# Nanobody variants against a Nitrosomonas DUF3293 domain-containing protein

Target, the DUF3293 domain-containing protein from Nitrosomonas: MPSTLSEELVGKYLAAQYQVWIDTSVVTLQIGCQSAPLAALLQATGNRSAVYVTACNPASEVATSQENQSAMARLYERLACYSNHIYRGTGIDPSGEWPAEESLLALGIDLSIAKKIGDEFGQNAIVWIDSAAIPHLVLLC

Starting nanobody, numbered sequentially along the chain: DVQLQESGGGLVQAGGSLRLSCAASGSTRGALAQGWWRQAPGKEREFVARIINDGSIALADSVKGRFTISIDSAENTLALQMNRLKPEDTAVYYCFALINRSYWGQGTQVTVSS

A model of the two together, with the target as the first chain:
């Protein structure tokens, strides 16, 4: 395998529902599937990429609610160095094995920066969205 | 659906104080973070201070001991008390909130003369 992550864990990341609040609607992102609402958002804001990332449960180990809230605020601060357009989201594990994770979608972040930020927050993977609004799973380990 | 409006900026001599306020025109309930950023001419935007939803506060090292951030939830306002101001504090100060998404104010100029 090209990474140290188990096939089972990668499969969960691929199957996850990456929800984000855009205006008054919840948009669900799926790996490999173009999102028309996100494409419209990228065009309207003049951006060509985005990252969907969490600071919750680093290394896939469950953390307390307060630890996760503090880490999410620090993640926001790091993303705000590069993006004026940040949206709150929730990653859903449809198997129910992991709790829903608060996440952030930040527009206009280069893949290299997105990977560095994901690494900084101990994440095994991030979701990077290309200019066609297609989400890609990016493994960090 | 949320608009942020800063007030309280102006010209002040070094060593003086200013208090910035940020009024929100919508609910900030459930905000992950609320705070202040600043940008000096020709420089990148710099984090100043924030409060998260559990009341925890973070301040940039350059302002620790001089600036204080607070929320008046009854008036739905965020404040930044700036003491012992230095010329280096000269910047446009932006209020921000992360609620369902990021919201930014239009900015208020703070100028500190030597």
């Amino acid at each position: 395998m090209p990474s140290t992550l188990s096939e089972e864990l990668v499969g969960k990341y691929l199957a996850a529902q990456y929800q984000v609040w855009i205006d008054t609607s919840v948009v669900t992102l799926q790996i490999g599937c173009q999102s028309a609402p996100l494409a419209a958002l990228l065009q309207a804001t003049g951006n060509r990429s985005a990252v969907y990332v969490t600071a919750c449960n680093p290394a896939s180990e469950v953390a307390t609610s307060q630890e996760n809230q503090s880490a999410m605020a620090r993640l926001y601060e790091r993303l705000a160095c590069y993006s004026n357009h940040i949206y709150r989201g929730t990653g859903i594990d449809p198997s129910g094995e992991w709790p829903a994770e608060e996440s952030l979608l930040a527009l206009g972040i280069d893949l290299s920066i997105a990977k560095k930020i994901g690494d900084e927050f101990g994440q095994n993977a991030i979701v990077w969205i290309d200019s066609a609004a297609i989400p890609h799973l990016v493994l960090l380990c | 659906d949320v608009q942020l409006q800063e007030s309280g900026g102006g010209l002040v001599q070094a060593g003086g104080s200013l208090r910035l306020s940020c009024a929100a025109s919508g609910s900030t309930r459930g905000a992950l973070a609320q705070g202040w950023w600043r940008q000096a001419p020709g420089k990148e935007r710099e984090f100043v201070a924030r409060i998260i939803n559990d009341g925890s506060i973070a301040l940039a090292d350059s302002v620790k001991g001089r600036f204080t951030i607070s929320i008046d939830s009854a008036e739905n306002t965020l404040a930044l008390q700036m003491n012992r101001l230095k010329p280096e504090d000269t910047a446009v100060y932006y209020c921000f909130a992360l609620i369902n998404r990021s919201y930014w104010g239009q900015g208020t100029q703070v100028t500190v003369s030597s």

All structures and binding effects were predicted by computation, and none was measured.

## 1. Positions 32 and 52

The first variant had threonine in place of Leu32 (CDR1) and phenylalanine in place of Ile52 (CDR2). The original residues rested against the target's Met72 and Ala73, respectively. As a result of the pair, predicted affinity was lost. No reliable binding mode emerged, and neither substitution could be blamed alone.

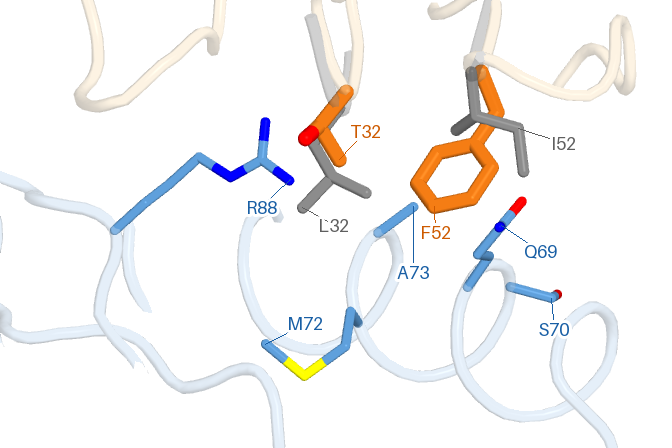
Threonine 32 and phenylalanine 52, overlaid on the earlier pose near target Met72 and Ala73, with old side chains gray, new ones orange and target residues blue. Only one of the repeated predictions is pictured each time, with dashes for its possible hydrogen bonds; the discussion ignores those that don't recur across predictions.

## 2. Position 101

Leucine went in place of Arg101, a CDR3 residue lying against the target's Tyr87. Weaker binding was computed for this variant. Its placement was uncertain, but the site may prefer a long, positive side chain, since the target's Asp23 lay nearby.

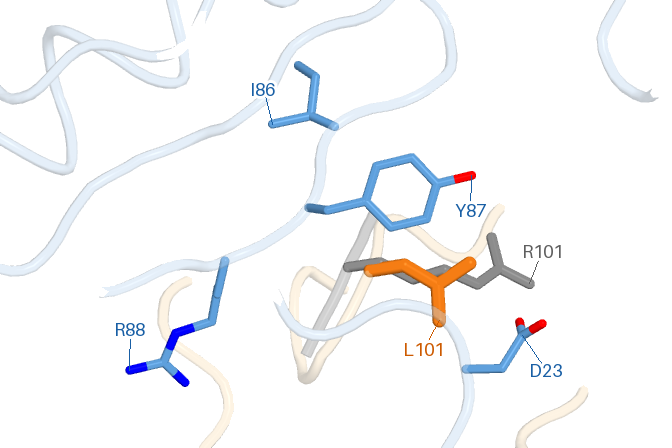
Leucine in place of Arg101, with target Asp23 and Tyr87.

## 3. Position 100

Aspartate was put in place of Asn100, whose backbone hydrogen-bonded to that of the target's Arg88. Given this substitution, the model expected diminished binding. The complex could not be modelled convincingly, and repulsion from the target's Asp23 was one possible cause.

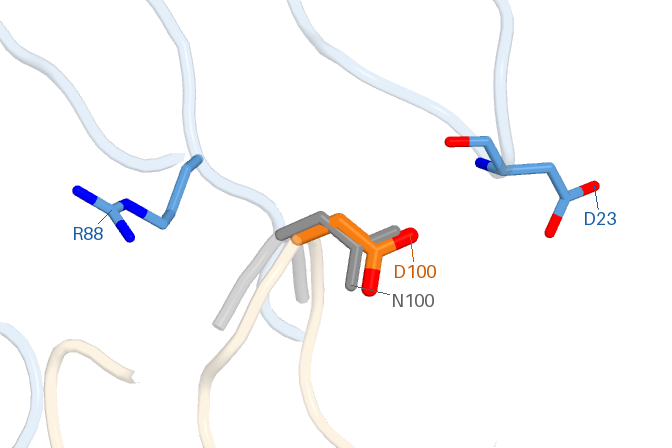
Aspartate in place of Asn100, with target Asp23 and Arg88.

## 4. Position 98

This variant carried tyrosine in place of Leu98, which nestled among the target's Tyr76, Ile86 and Arg88. Relative to the starting sequence, it lowered predicted affinity. No dependable pose was found, perhaps because the ring was too large for the space leucine had filled.

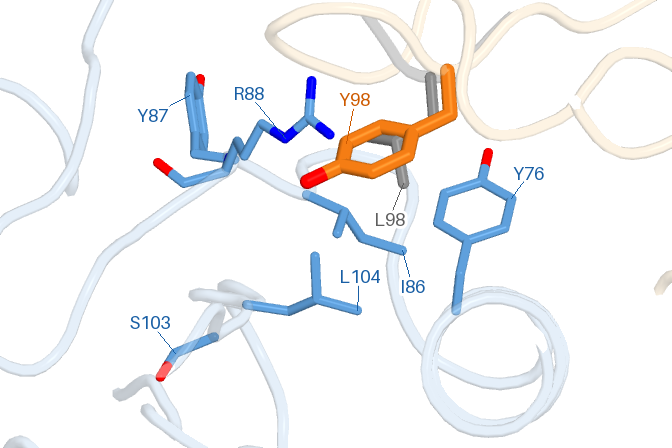
Tyrosine in place of Leu98, with target Tyr76, Ile86 and Arg88.

## 5. Positions 99 and 101

Threonine in place of Ile99 accompanied aspartate in place of Arg101. Ile99 had made a backbone hydrogen bond to the target's Arg88, and Arg101 had touched Tyr87. The combination was predicted to be unfavorable. Its pose was unresolved, though an acid near the target's Asp23 could have contributed.

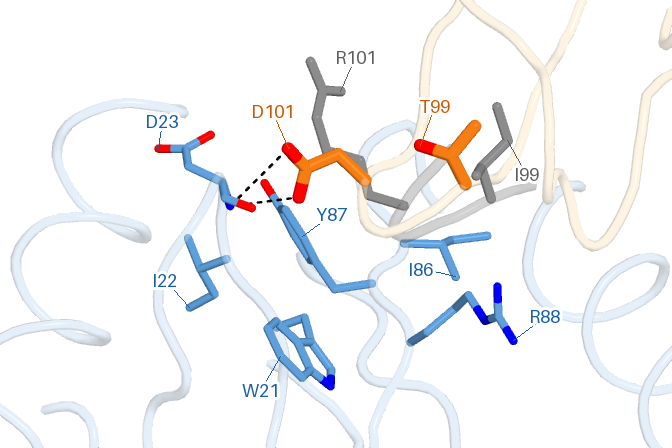
Threonine 99 and aspartate 101, with target Asp23, Tyr87 and Arg88.

## 6. Position 100

Next came arginine in place of Asn100, the backbone partner of the target's Arg88. As a result, predicted affinity was gained, and this variant became the parent sequence.

Arg100 kept the backbone bond and reached the target's Trp21. The binder's Leu32 also met Arg88, while its Arg50 lost packing against Glu77. A long polar side chain probably suited this site better than a short one.

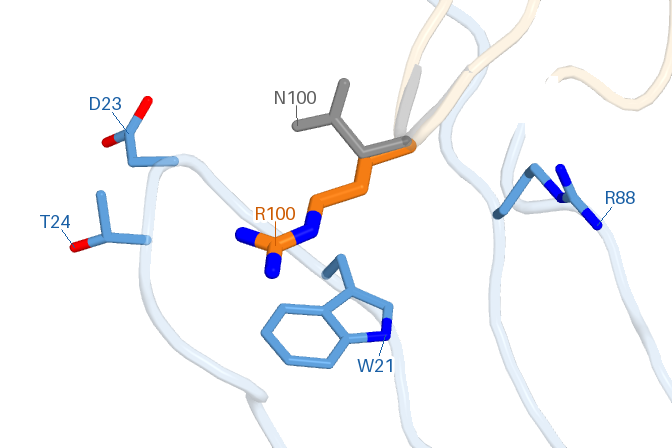
Arginine in place of Asn100, with target Trp21, Asp23 and Arg88.

## 7. Positions 32 and 33

CDR1 received phenylalanine in place of Leu32 and leucine in place of Ala33. Leu32 had touched the target's Met72 and Arg88, whereas Ala33 had no stable partner. Tighter binding was computed, and both substitutions entered the parent sequence.

Phe32 spanned the target's Gln69, Met72, Ala73 and Arg88, and Leu33 covered Ala73 and Tyr76. The larger hydrophobic pair likely buried more of the target helix, although their separate shares were unknown.

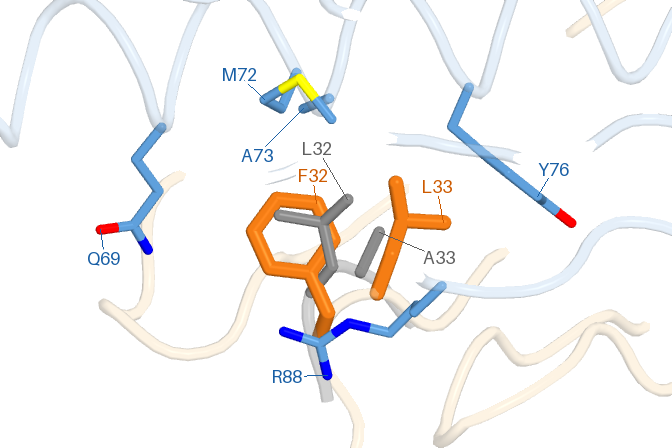
Phenylalanine 32 and leucine 33, with target Gln69, Met72, Ala73 and Tyr76.

## 8. Position 32

Glutamine went in place of Phe32, which had lain across the target's Gln69, Met72, Ala73 and Arg88. Given this change, the model expected improved binding, and Gln32 was carried forward.

The amide hydrogen-bonded to the target's Tyr76 and Glu102, and the residue leaned on Tyr76 and Arg88. The binder's Ile52 took over contact with Ala73 from Leu33, and its Phe96 reached Ala80. The new polar bonds plausibly outweighed the lost aromatic surface.

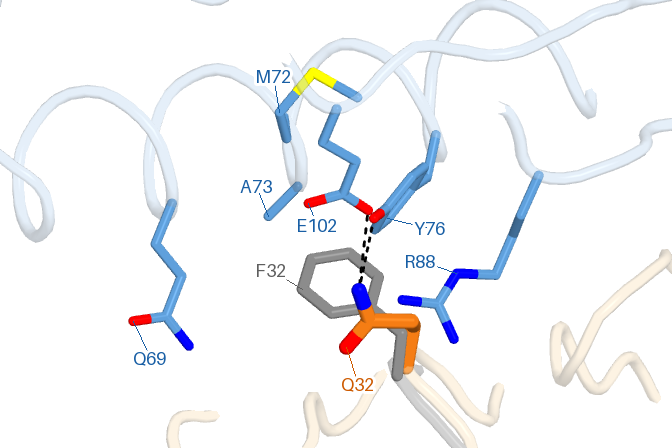
Glutamine in place of Phe32, with target Tyr76, Arg88 and Glu102.

## 9. Position 102

Aspartate was introduced in place of Ser102 in CDR3. The serine had hydrogen-bonded to the backbone of the target's Asn84 and Ile86, besides pairing its own backbone with Ile86 and packing there. Against the parent sequence, the substitution sharply lowered predicted affinity. No credible pose remained. In this background, losing the hydroxyl donor may have unsettled the pairing.

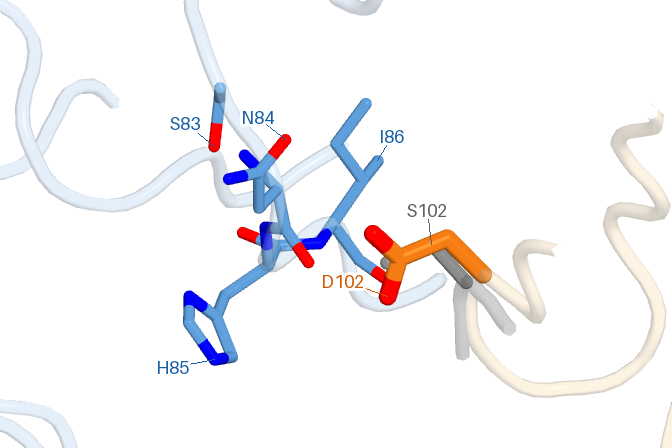
Aspartate in place of Ser102, with target Asn84, His85 and Ile86.

## 10. Positions 50 and 101

This variant had tyrosine in place of both Arg50 (CDR2), which formed a salt bridge with the target's Glu77, and Arg101, which touched Tyr87. The pair was predicted to be strongly unfavorable.

Both tyrosines kept those partners, but the salt bridge became a neutral hydrogen bond, and the binder's Gln32 lost its bonds to Tyr76 and Glu102. Removing two positive charges near target acids may have been costly.

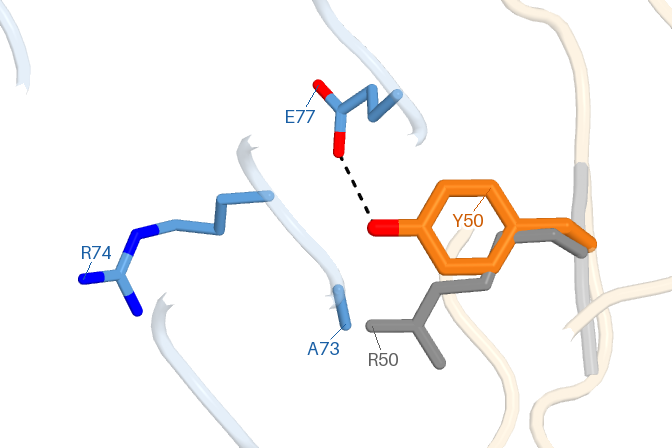
Tyrosine in place of Arg50, with target Ala73, Arg74 and Glu77.

## 11. Position 101

Aspartate was tested alone in place of Arg101, the neighbor of the target's Tyr87. As a result, much predicted affinity was lost.

Asp101 still touched Tyr87 but sat close to the target's Asp23, making charge repulsion the likely reason. The binder's Gln32 also lost its bond to Tyr76, and its Phe96 left Ala80.

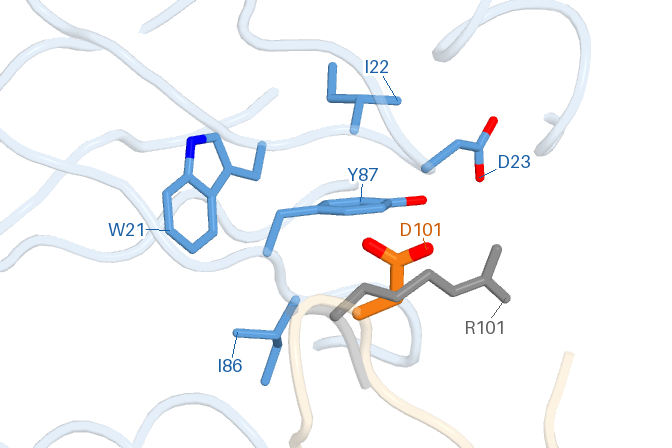
Aspartate in place of Arg101, with target Asp23 and Tyr87.

## 12. Positions 33, 50 and 52

The substitutions were phenylalanine in place of Leu33, glutamate in place of Arg50 and lysine in place of Ile52. The old residues had engaged the target's Tyr76, Glu77 and Ala73, respectively. Far weaker binding was computed, with no trustworthy pose. Turning the salt bridge into two facing acids was a plausible cause, but was not tested separately.

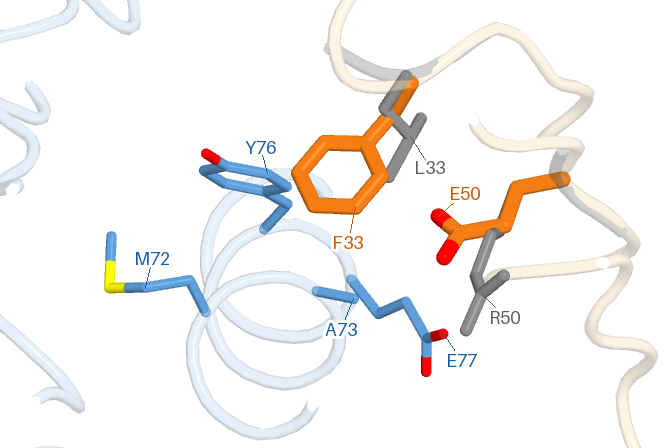
Phenylalanine 33 and glutamate 50, overlaid on the parent pose near target Tyr76 and Glu77.

## 13. Position 100

Glutamine went in place of Arg100, which contacted the target's Trp21 and paired with the Arg88 backbone. Given this substitution, the model expected essentially unaltered binding, and the parent sequence kept arginine.

The backbone bond survived, while the Trp21 contact and the bond from the binder's Gln32 to Tyr76 disappeared. Neither these contacts nor a positive charge here seemed essential.

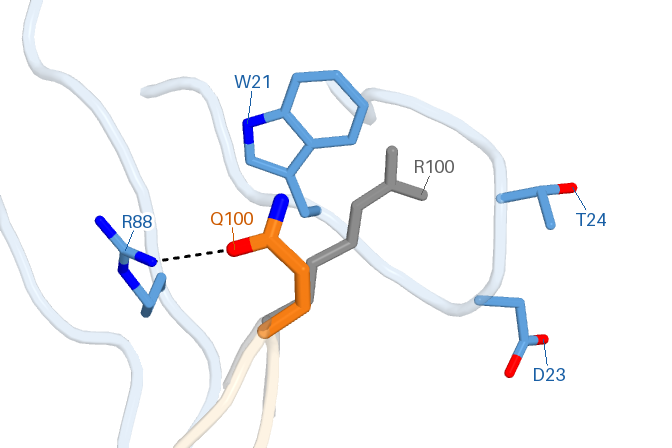
Glutamine in place of Arg100, with target Trp21 and Arg88.

## 14. Position 54

Serine was put in place of Asp54, a CDR2 residue that only grazed the target's Gln69. Compared with the parent sequence, this lowered predicted affinity. Ser54 had no lasting target contact, and so small a change in contacts did not explain the result.

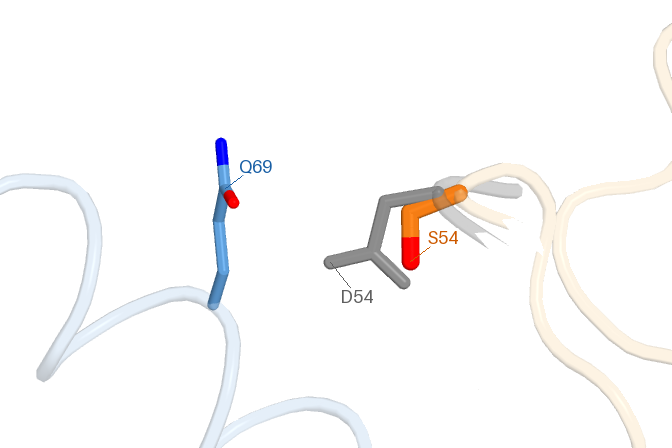
Serine in place of Asp54, with target Gln69.

## 15. Position 102

This variant carried lysine in place of Ser102, which bonded to the target's backbone at Asn84 and Ile86. The prediction was strongly unfavorable. The binder could not be placed with confidence, possibly because lysine was too long for such a close backbone approach.

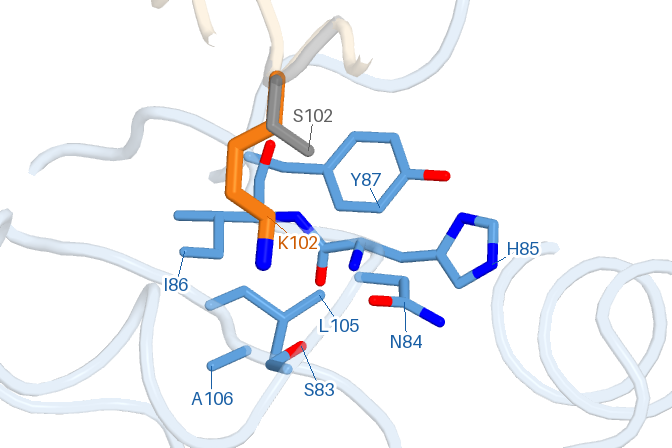
Lysine in place of Ser102, overlaid on the parent pose near target Asn84 and Ile86.

## 16. Positions 30, 52 and 102

Leucine in place of Gly30 (CDR1) came with threonine in place of Ile52 and isoleucine in place of Ser102. Gly30 had brushed the target's Arg88, Ile52 had touched Ala73, and Ser102 had bonded to Asn84 and Ile86. As a result of the three, predicted affinity fell steeply, and no reliable pose emerged. Isoleucine's side chain could not hydrogen-bond, though either other substitution might also have mattered.

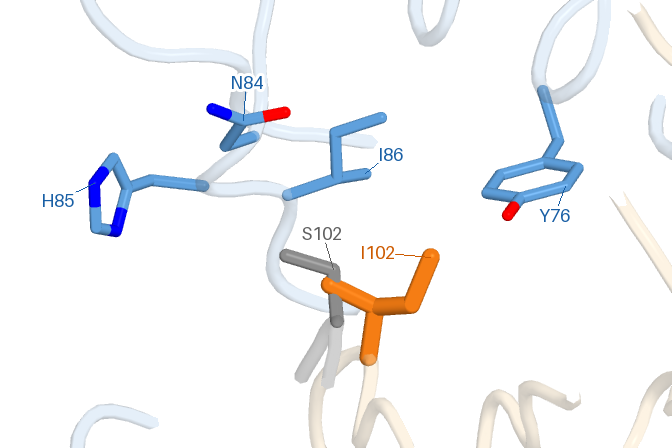
Isoleucine in place of Ser102, with target Tyr76, Asn84 and Ile86.

## 17. Positions 30 and 100

The variant had phenylalanine in place of Gly30, which skimmed the target's Arg88, and glycine in place of Arg100, which engaged Trp21 and the Arg88 backbone. Weaker binding was computed.

Phe30 found no steady partner, and Gly100 kept only the backbone bond. The binder's Gln32 lost its bonds to Tyr76 and Glu102, and its Leu98 left Arg88. Either bulk in CDR1 or flexibility in CDR3 could have loosened the fit.

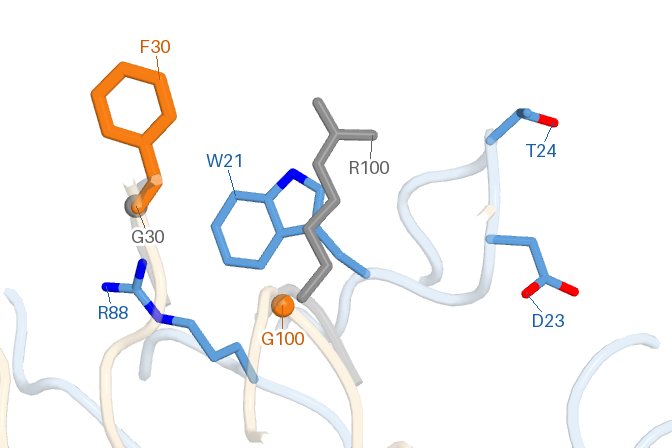
Phenylalanine 30 and glycine 100, with target Trp21 and Arg88.

## 18. Positions 32, 34 and 102

This variant combined phenylalanine in place of Gln32, methionine in place of Gln34 (CDR1) and aspartate in place of Ser102. Gln32 had bonded to the target's Tyr76 and Glu102, Gln34 had no stable partner, and Ser102 had bonded to Asn84 and Ile86. Given all three, the model expected improved binding, and they were retained.

Phe32 regained its contacts with the target's Gln69, Met72, Ala73 and Arg88. Asp102 kept the Ile86 pairing and hydrogen-bonded to Tyr76, while Met34 made no steady target contact. The binder's Leu33 returned to Ala73, and its Phe96 shifted from Ala80 to Tyr76.

Asp102 alone had fared far worse, and Phe32 had earlier trailed glutamine, so the gain apparently depended on the combination. Aspartate may have suited Tyr76 once Gln32 released it, or Met34 may have helped indirectly.

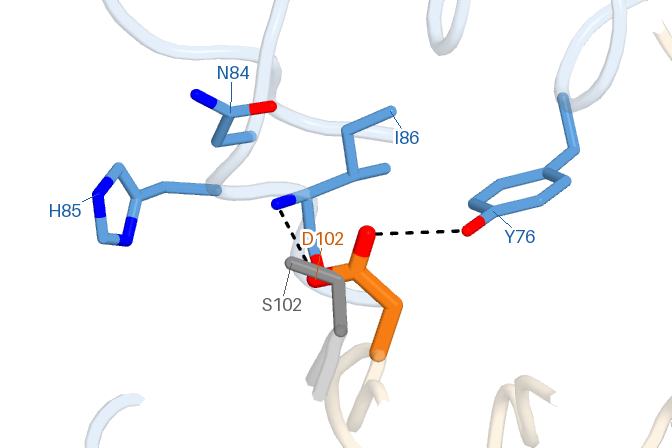
Aspartate in place of Ser102, with target Tyr76, Asn84 and Ile86.

## The best design and the target's preferences

Variant 18 was the best overall, with a confidently modelled interface and far stronger predicted binding than the start. It differed by Phe32, Leu33, Met34, Arg100 and Asp102.

Final sequence: DVQLQESGGGLVQAGGSLRLSCAASGSTRGAFLMGWWRQAPGKEREFVARIINDGSIALADSVKGRFTISIDSAENTLALQMNRLKPEDTAVYYCFALIRRDYWGQGTQVTVSS

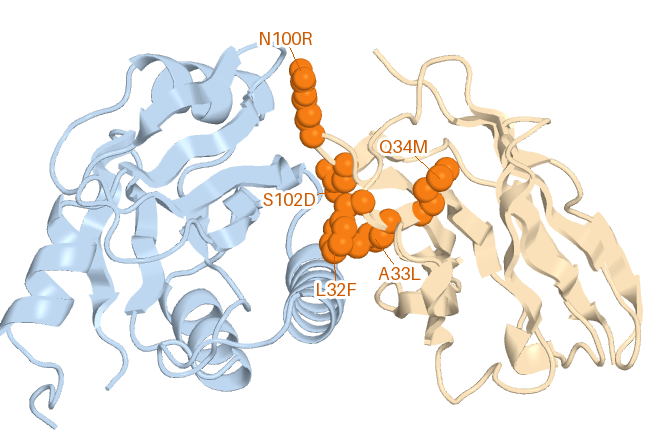
The final complex, with the target pale blue, the binder pale orange and the substituted side chains as orange spheres.

The predictions favored a binder that covered the target helix from Gln69 to Cys81 and paired its CDR3 backbone with the strand at Ile86 and Arg88. On the helix, they favored hydrophobic side chains at binder positions 32, 33 and 52, and Arg50 opposite the target's Glu77. Glutamine also served at 32, alongside Ser102. The binder's Trp37, Arg45, Phe47 and Phe96 supplied further contacts but were never varied.

In CDR3, the predictions favored leucine at 98, a long polar residue at 100 and arginine at 101. Position 102 suited a small hydrogen-bonding side chain: serine, or aspartate when accompanied by Phe32 and Met34.

They argued against acids at 100 or 101 near the target's Asp23, tyrosine at 98, leucine at 101, lysine at 102 and serine at 54. Replacing Arg50 or Ile52, or enlarging Gly30, also looked unfavorable, though only in variants with other substitutions.